Reading a nanobody interface one side chain at a time

The target was the sulfur carrier subunit of molybdopterin synthase from Bacillales: MITVHYFARLRELTGKGEESLDRAPLTVEELLDWAEATYPGFGKETIHVAVNEEYARKEDVIQAGDVCAFIPPVSGG

The starting binder was a nanobody: QVQLVESGGGLVQAGGSLRLSCTASGRFSSDLEMAWFRQAPGKEREFLATVDWATGAAYYMDSVKGRFTISRDKGKNTVYLQMDSLKPEDTAVYYCTAVEFYGGVRIYWGQGTQVTVSS

Predicted structure:
Amino acid sequence: MITVHYFARLRELTGKGEESLDRAPLTVEELLDWAEATYPGFGKETIHVAVNEEYARKEDVIQAGDVCAFIPPVSGG
Amino acid sequence: QVQLVESGGGLVQAGGSLRLSCTASGRFSSDLEMAWFRQAPGKEREFLATVDWATGAAYYMDSVKGRFTISRDKGKNTVYLQMDSLKPEDTAVYYCTAVEFYGGVRIYWGQGTQVTVSS
């Protein structure tokens, strides 16, 4: 079980501030793929992922109990 | 270290109003977002509303849209939740949260303030 947090436009898109997922272990890339498939318009190509408060690479592995955040870019202006 | 302190909770009759405040110690970076959540007994924590600190742009969940207003006062490092037309189902502990996007992602939570709406 992992926790994911949504911020900025992603809170509006998902209708959530956070949710729990029973999908660990998985890579950051796999998490992004899940989000893109689950929420139309997620725009994974522009989203950074933090794991336990630190930005992570796509190949990093997320373990049970980890806290993840999806971080969209600063809006266009 | 940032601390968030909520205040303004209490007991109120259905149809009434309350204004919650959440004051932060120190100043945040411009990459800051603040929000209100609530948790009723036996329920999962529910996201309610968020405000962008720099612009003041706000977003609301449908369950509170039109009844609740989130705002901020940058000079006081304070975010507010004005709650109008309160219903018994609004009874919960209300939590303020802040997130910083400087050097990483840091999420801060307040201790919560109880709101009880009697019928």

Numbering runs sequentially along each chain, rather than by an antibody scheme. The target site included the F7/A8 loop, helical R9, R11 and E12, a strand surface around A50 and I71, and loops bearing E53, Y55, V74 and S75. The starting binder met R11 with E33, F47 and T50, while its CDR3 lay across the target's F7 and I71.

All structures and outcomes here were computed, and none comes from a measured affinity. Each variant was compared with its parent, the best design up to that point.

Against the target, G104R made for a better predicted binder. The CDR3 glycine had only grazed the target's E53 and Y55, whereas arginine formed salt bridges with target E53 and E54. A long, positive side chain plausibly suited this acidic patch. The variant became the parent.

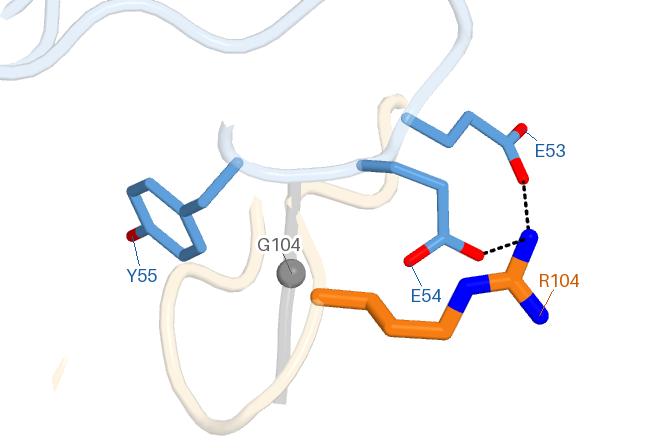
G104R beside target E53, E54 and Y55, with the old side chain gray, the new one orange and target residues blue. Only one of the repeated predictions is pictured each time, with dashes for its possible hydrogen bonds; the description keeps to bonds found in a majority of the models.

There was reason to expect that D31G/A35P made binding much weaker. In the parent's CDR1, D31 had no lasting contact and A35 just brushed target R11. The variant could not be placed reliably on the target. Glycine loosens a backbone and proline constrains it, so either replacement might have disturbed CDR1. Neither was kept.

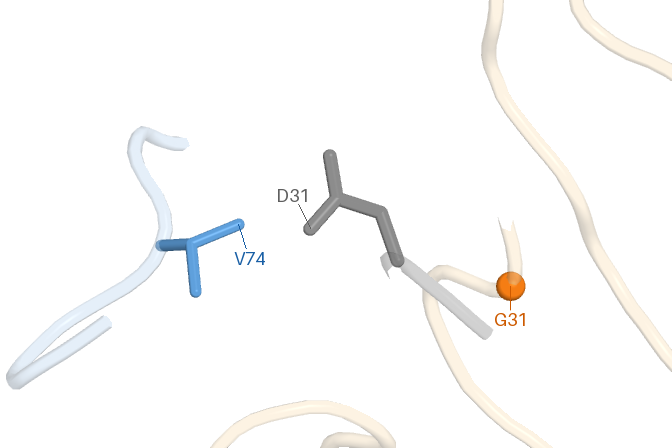
D31G shown with target V74.

V105L was expected to weaken the complex. This CDR3 valine rested against target A50, Y55 and I71, and its backbone hydrogen-bonded to that of target E53. Leucine still touched A50, I71 and E53 but lost Y55 and the hydrogen bond. The longer side chain probably fitted less neatly, and valine stayed.

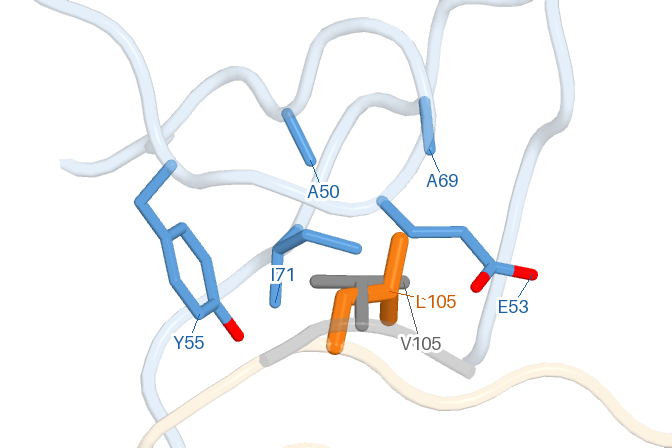
V105L among target A50, E53, Y55, A69 and I71.

Introducing T50V brought a predicted decline in binding. The CDR2 threonine lay against target R11 and hydrogen-bonded to it, while the valine variant had no dependable bound arrangement. Valine is nearly the same shape but has a methyl in place of the hydroxyl, which suggests that the hydrogen bond mattered. Threonine was retained.

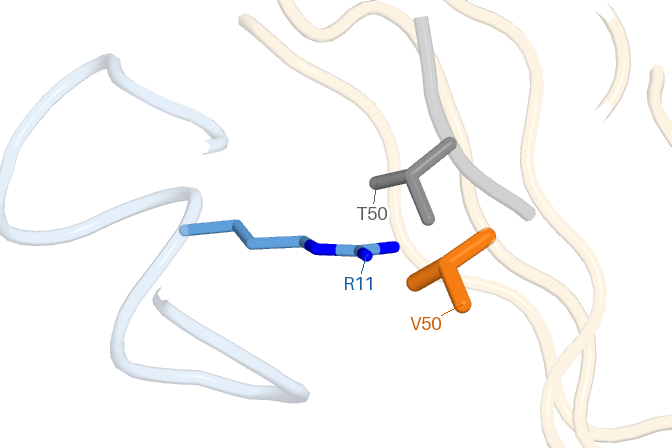
T50V next to target R11.

The M34Q variant showed essentially unchanged binding in the model. Neither methionine nor glutamine at this CDR1 position made sustained contact with the target, so the added polarity had no evident partner there. The parent stayed as it was.

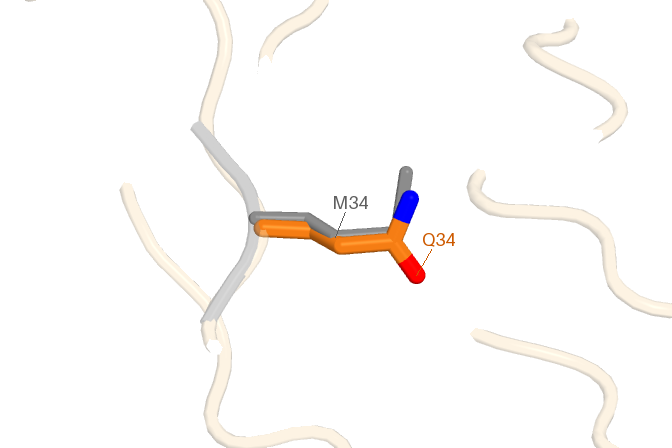
M34Q, with no target residue close enough to be drawn.

Once E33Y was introduced, the modelled interaction weakened sharply. The CDR1 glutamate touched target F7, hydrogen-bonded to the backbone of A8 and formed a salt bridge with R11. With tyrosine, the binder's placement became uncertain. A bulky, neutral ring presumably could not stand in for a carboxylate serving both backbone and arginine, and it was discarded.

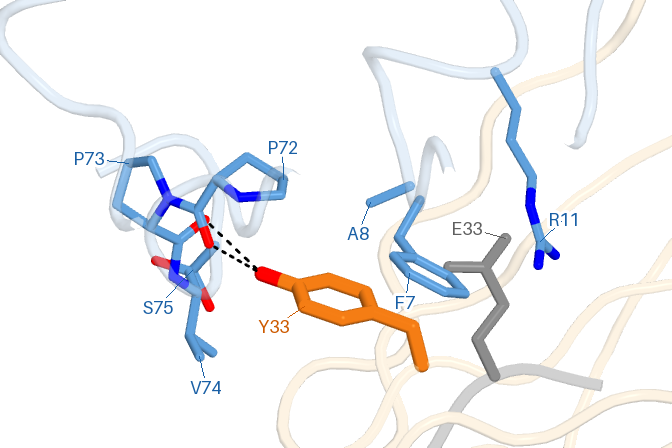
E33Y with target F7, A8, R11 and the stretch from P72 to S75.

A54G/V99D made for a better binder in the prediction. Position 54, in CDR2, stayed clear of the target before and after. In CDR3, V99 had touched target F7, and aspartate kept that contact while adding a salt bridge to R11. The new charge pair is an attractive explanation, but the replacements arrived together and neither can take sole credit. Both were carried forward.

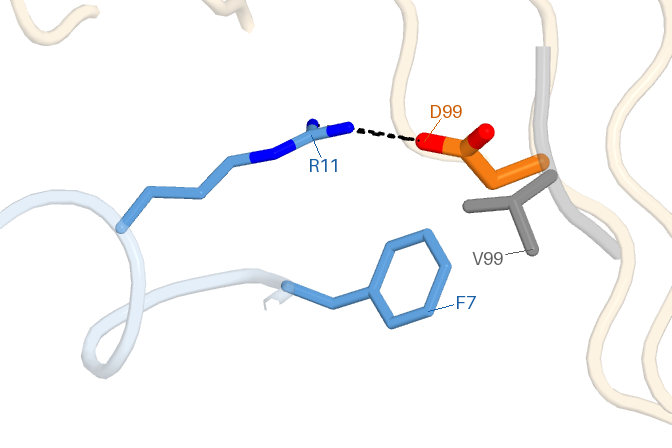
V99D beside target F7 and R11.

D99Y gave reason to expect far weaker binding. Where the parent's aspartate had met target F7 and paired with R11, tyrosine left the complex without a trustworthy model. Losing the charge while adding a large ring probably suited this spot poorly. Aspartate remained.

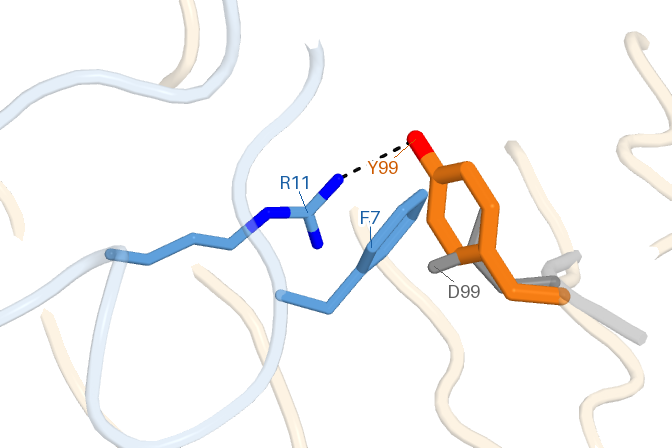
D99Y beside target F7 and R11.

A35Y was expected to weaken the complex greatly. The small CDR1 alanine only skimmed target R11, and no reliable placement emerged with tyrosine. A residue that makes little contact may still have little room, and the ring might have crowded R11 or its binder neighbours. The parent kept alanine.

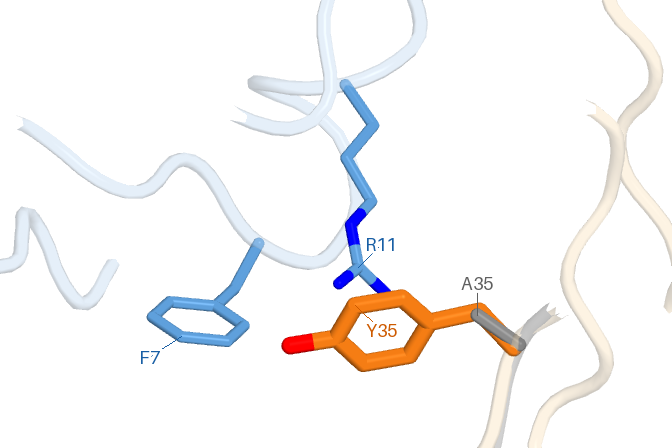
A35Y with target F7 and R11, the variant laid onto the earlier design's pose.

With Y59H came a computed decline in binding. Both tyrosine and histidine at this CDR2 position leaned against target E12, so the contacts did not explain the difference. The smaller, more polar ring may have covered the helix less well. It was not adopted.

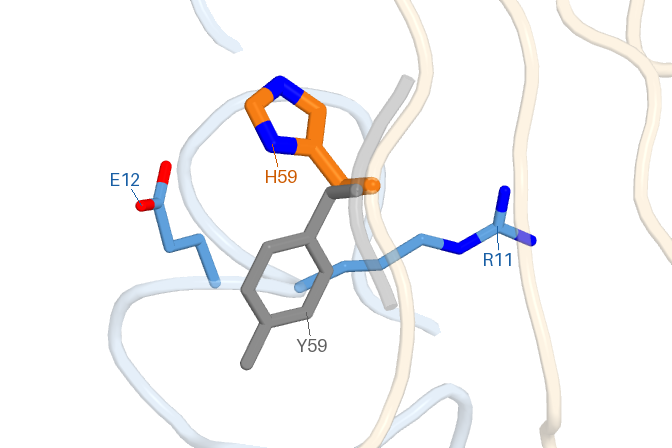
Y59H near target R11 and E12.

The T97R variant showed much poorer predicted binding. Threonine, at the base of CDR3, had been in marginal contact with target R11, and the arginine variant found no convincing position on the target. A long, positive side chain could have both crowded and repelled R11. Threonine stayed.

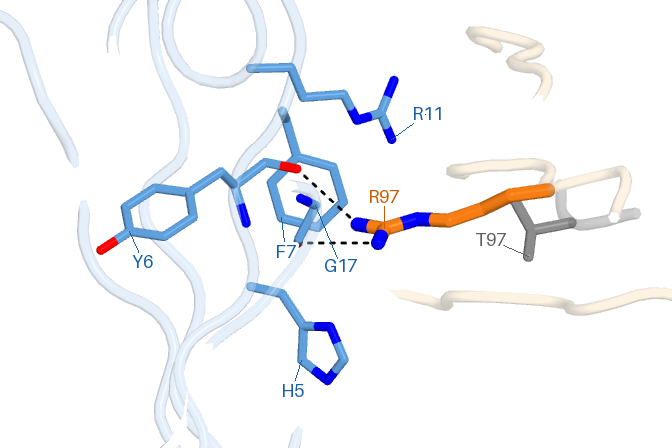
T97R with target H5, Y6, F7, R11 and G17.

Once D52E was introduced, the predicted interaction strengthened. The CDR2 aspartate had no regular target partner, while glutamate, one carbon longer, just reached target A8 and S75. Elsewhere, the binder's T50 gained contact with target A8, K65 with E12 and V105 with F7, while binder F47 and M61 lost target G17 and G15, respectively. The benefit may have come from this resettling as much as from the faint new contacts. This variant became the parent.

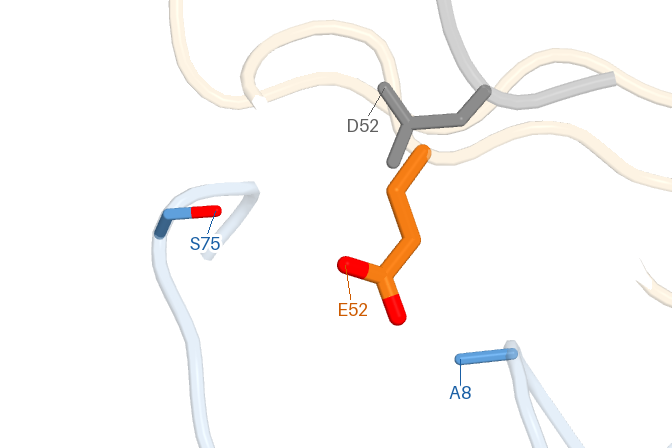
D52E near target A8 and S75.

On this parent, V105L made for a far worse modelled binder. Leucine kept valine's contact with target F7 and the backbone hydrogen bond to E53, but lost A50, Y55 and I71. The binder's E52 gained target V74 and its R104 gained contact with E53, while binder R106 lost its salt bridge to E53. Since leucine had now fared worse both with and without the backbone bond, side-chain fit was the likelier problem. Valine was kept.

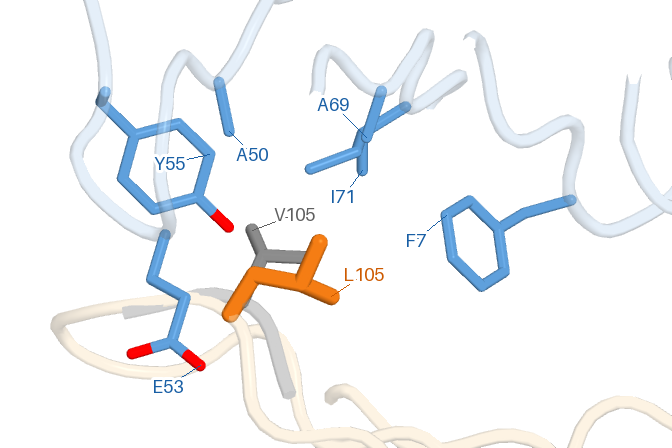
V105L among target F7, A50, E53, Y55, A69 and I71.

There was reason to expect much weaker binding from F101G. The CDR3 phenylalanine lay against target F7 and I71, and its backbone hydrogen-bonded to target Y55. With glycine, no credible complex was obtained. Removing the ring probably left hydrophobic surface uncovered and loosened the loop, so the parent stood.

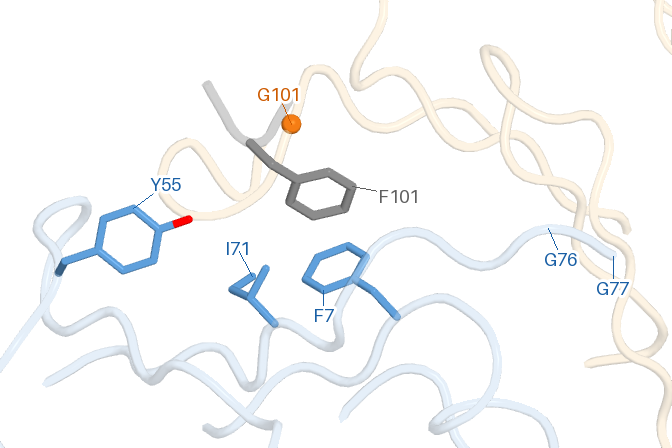
F101G with target F7, Y55, I71, G76 and G77.

Y59H, made on the current parent, was expected to weaken the complex. Tyrosine now touched target A8, R9 and E12. Histidine kept those contacts and added a hydrogen bond to E12. Meanwhile binder M61 regained target G15, but F47 lost target K16 and K65 lost E12. An extra hydrogen bond was no guarantee of improvement, perhaps because the larger ring fitted better overall. Tyrosine remained.

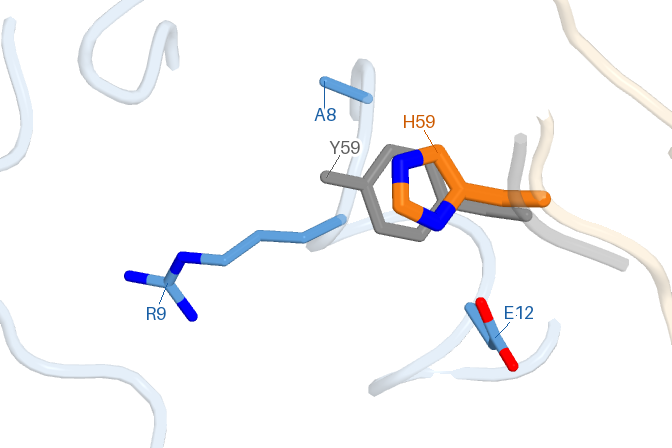
Y59H beside target A8, R9 and E12.

Introducing E33I produced a steep predicted decline in binding. Glutamate had contacted target F7 and A8 while holding the A8 backbone and R11, and the isoleucine variant could not be positioned with any certainty. Aromatic and aliphatic replacements had now both fared badly, pointing to a need for the carboxylate. E33 was retained.

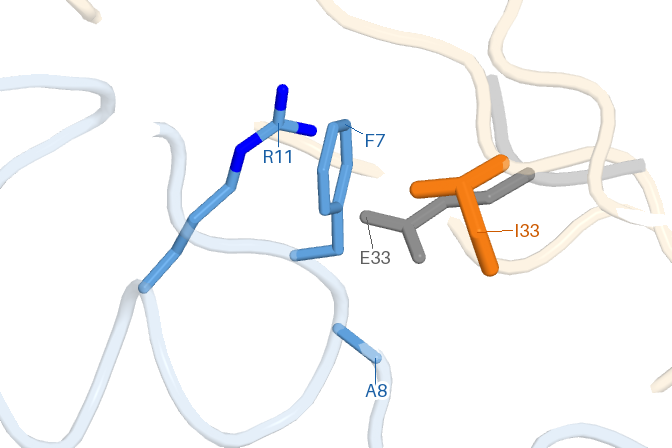
E33I beside target F7, A8 and R11.

The D99M variant showed far poorer computed binding. Methionine preserved the contact with target F7 but lost the salt bridge to R11, and binder V105 also lost touch with F7. Together with the tyrosine result, this suggested that the position favored a short, acidic side chain over a larger, neutral one. Aspartate stayed.

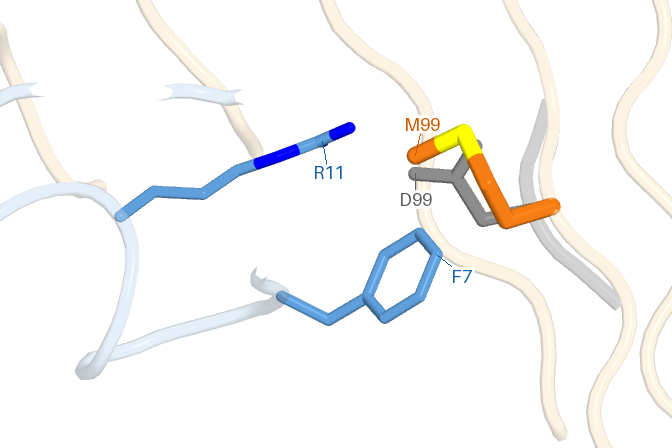
D99M beside target F7 and R11.

Once L32D was introduced, the modelled interaction strengthened. Neither leucine nor aspartate at this CDR1 position held a persistent target contact. However, binder E52 now lay against target V74 and S75 and hydrogen-bonded to the S75 backbone, while binder F47 lost target K16. The effect was probably indirect, perhaps a shift in CDR1 that let CDR2 settle closer. The replacement was kept.

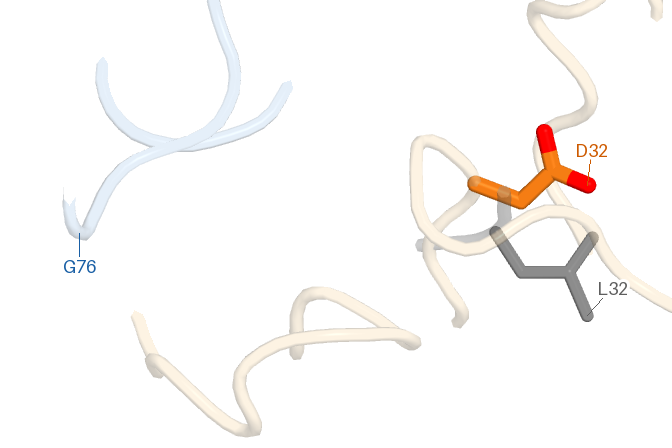
L32D shown with target G76.

That variant was the best design overall. It carried L32D/D52E/A54G/V99D/G104R and was predicted to bind far better than the starting nanobody, with a confidently modelled interface.

Its sequence was: QVQLVESGGGLVQAGGSLRLSCTASGRFSSDDEMAWFRQAPGKEREFLATVEWGTGAAYYMDSVKGRFTISRDKGKNTVYLQMDSLKPEDTAVYYCTADEFYGRVRIYWGQGTQVTVSS

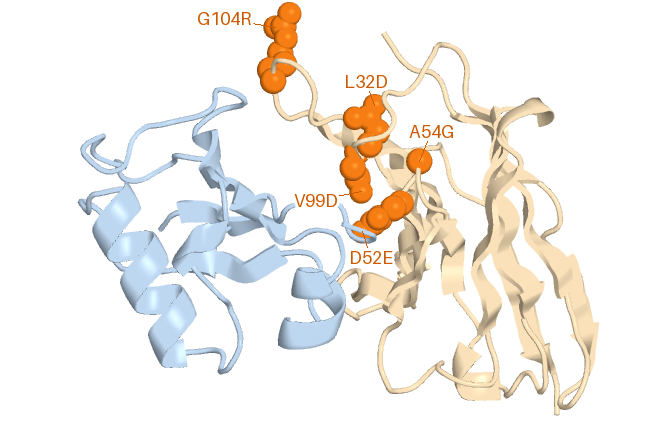
The whole final complex, with the target pale blue, the binder pale orange and side chains that differ from the start as orange spheres.

The predictions favored a binder that surrounds target R11 with suitable polar partners: glutamate at binder position 33, which also holds the target's A8 backbone, aspartate at 99 and the threonine hydroxyl at 50. Next to these, the target's hydrophobic surface around F7 and I71 was best served by phenylalanine at 101 and a compact valine at 105, whose backbone paired with target E53.

At the edges, the predictions favored tyrosine at binder position 59 against the target helix, glutamate at 52 reaching target V74 and S75, and aspartate at 32, apparently acting indirectly. Arginine near the target's acidic E53 and E54 also helped when introduced at 104, although in the final model it was binder R106 that held the salt bridge to E53.

The changes to avoid, by these predictions, were removing the acids or the hydroxyl that face target R11, placing bulk at binder position 35 or a long, positive side chain at 97, stripping the ring from 101, and making the seemingly mild exchanges to leucine at 105 or histidine at 59.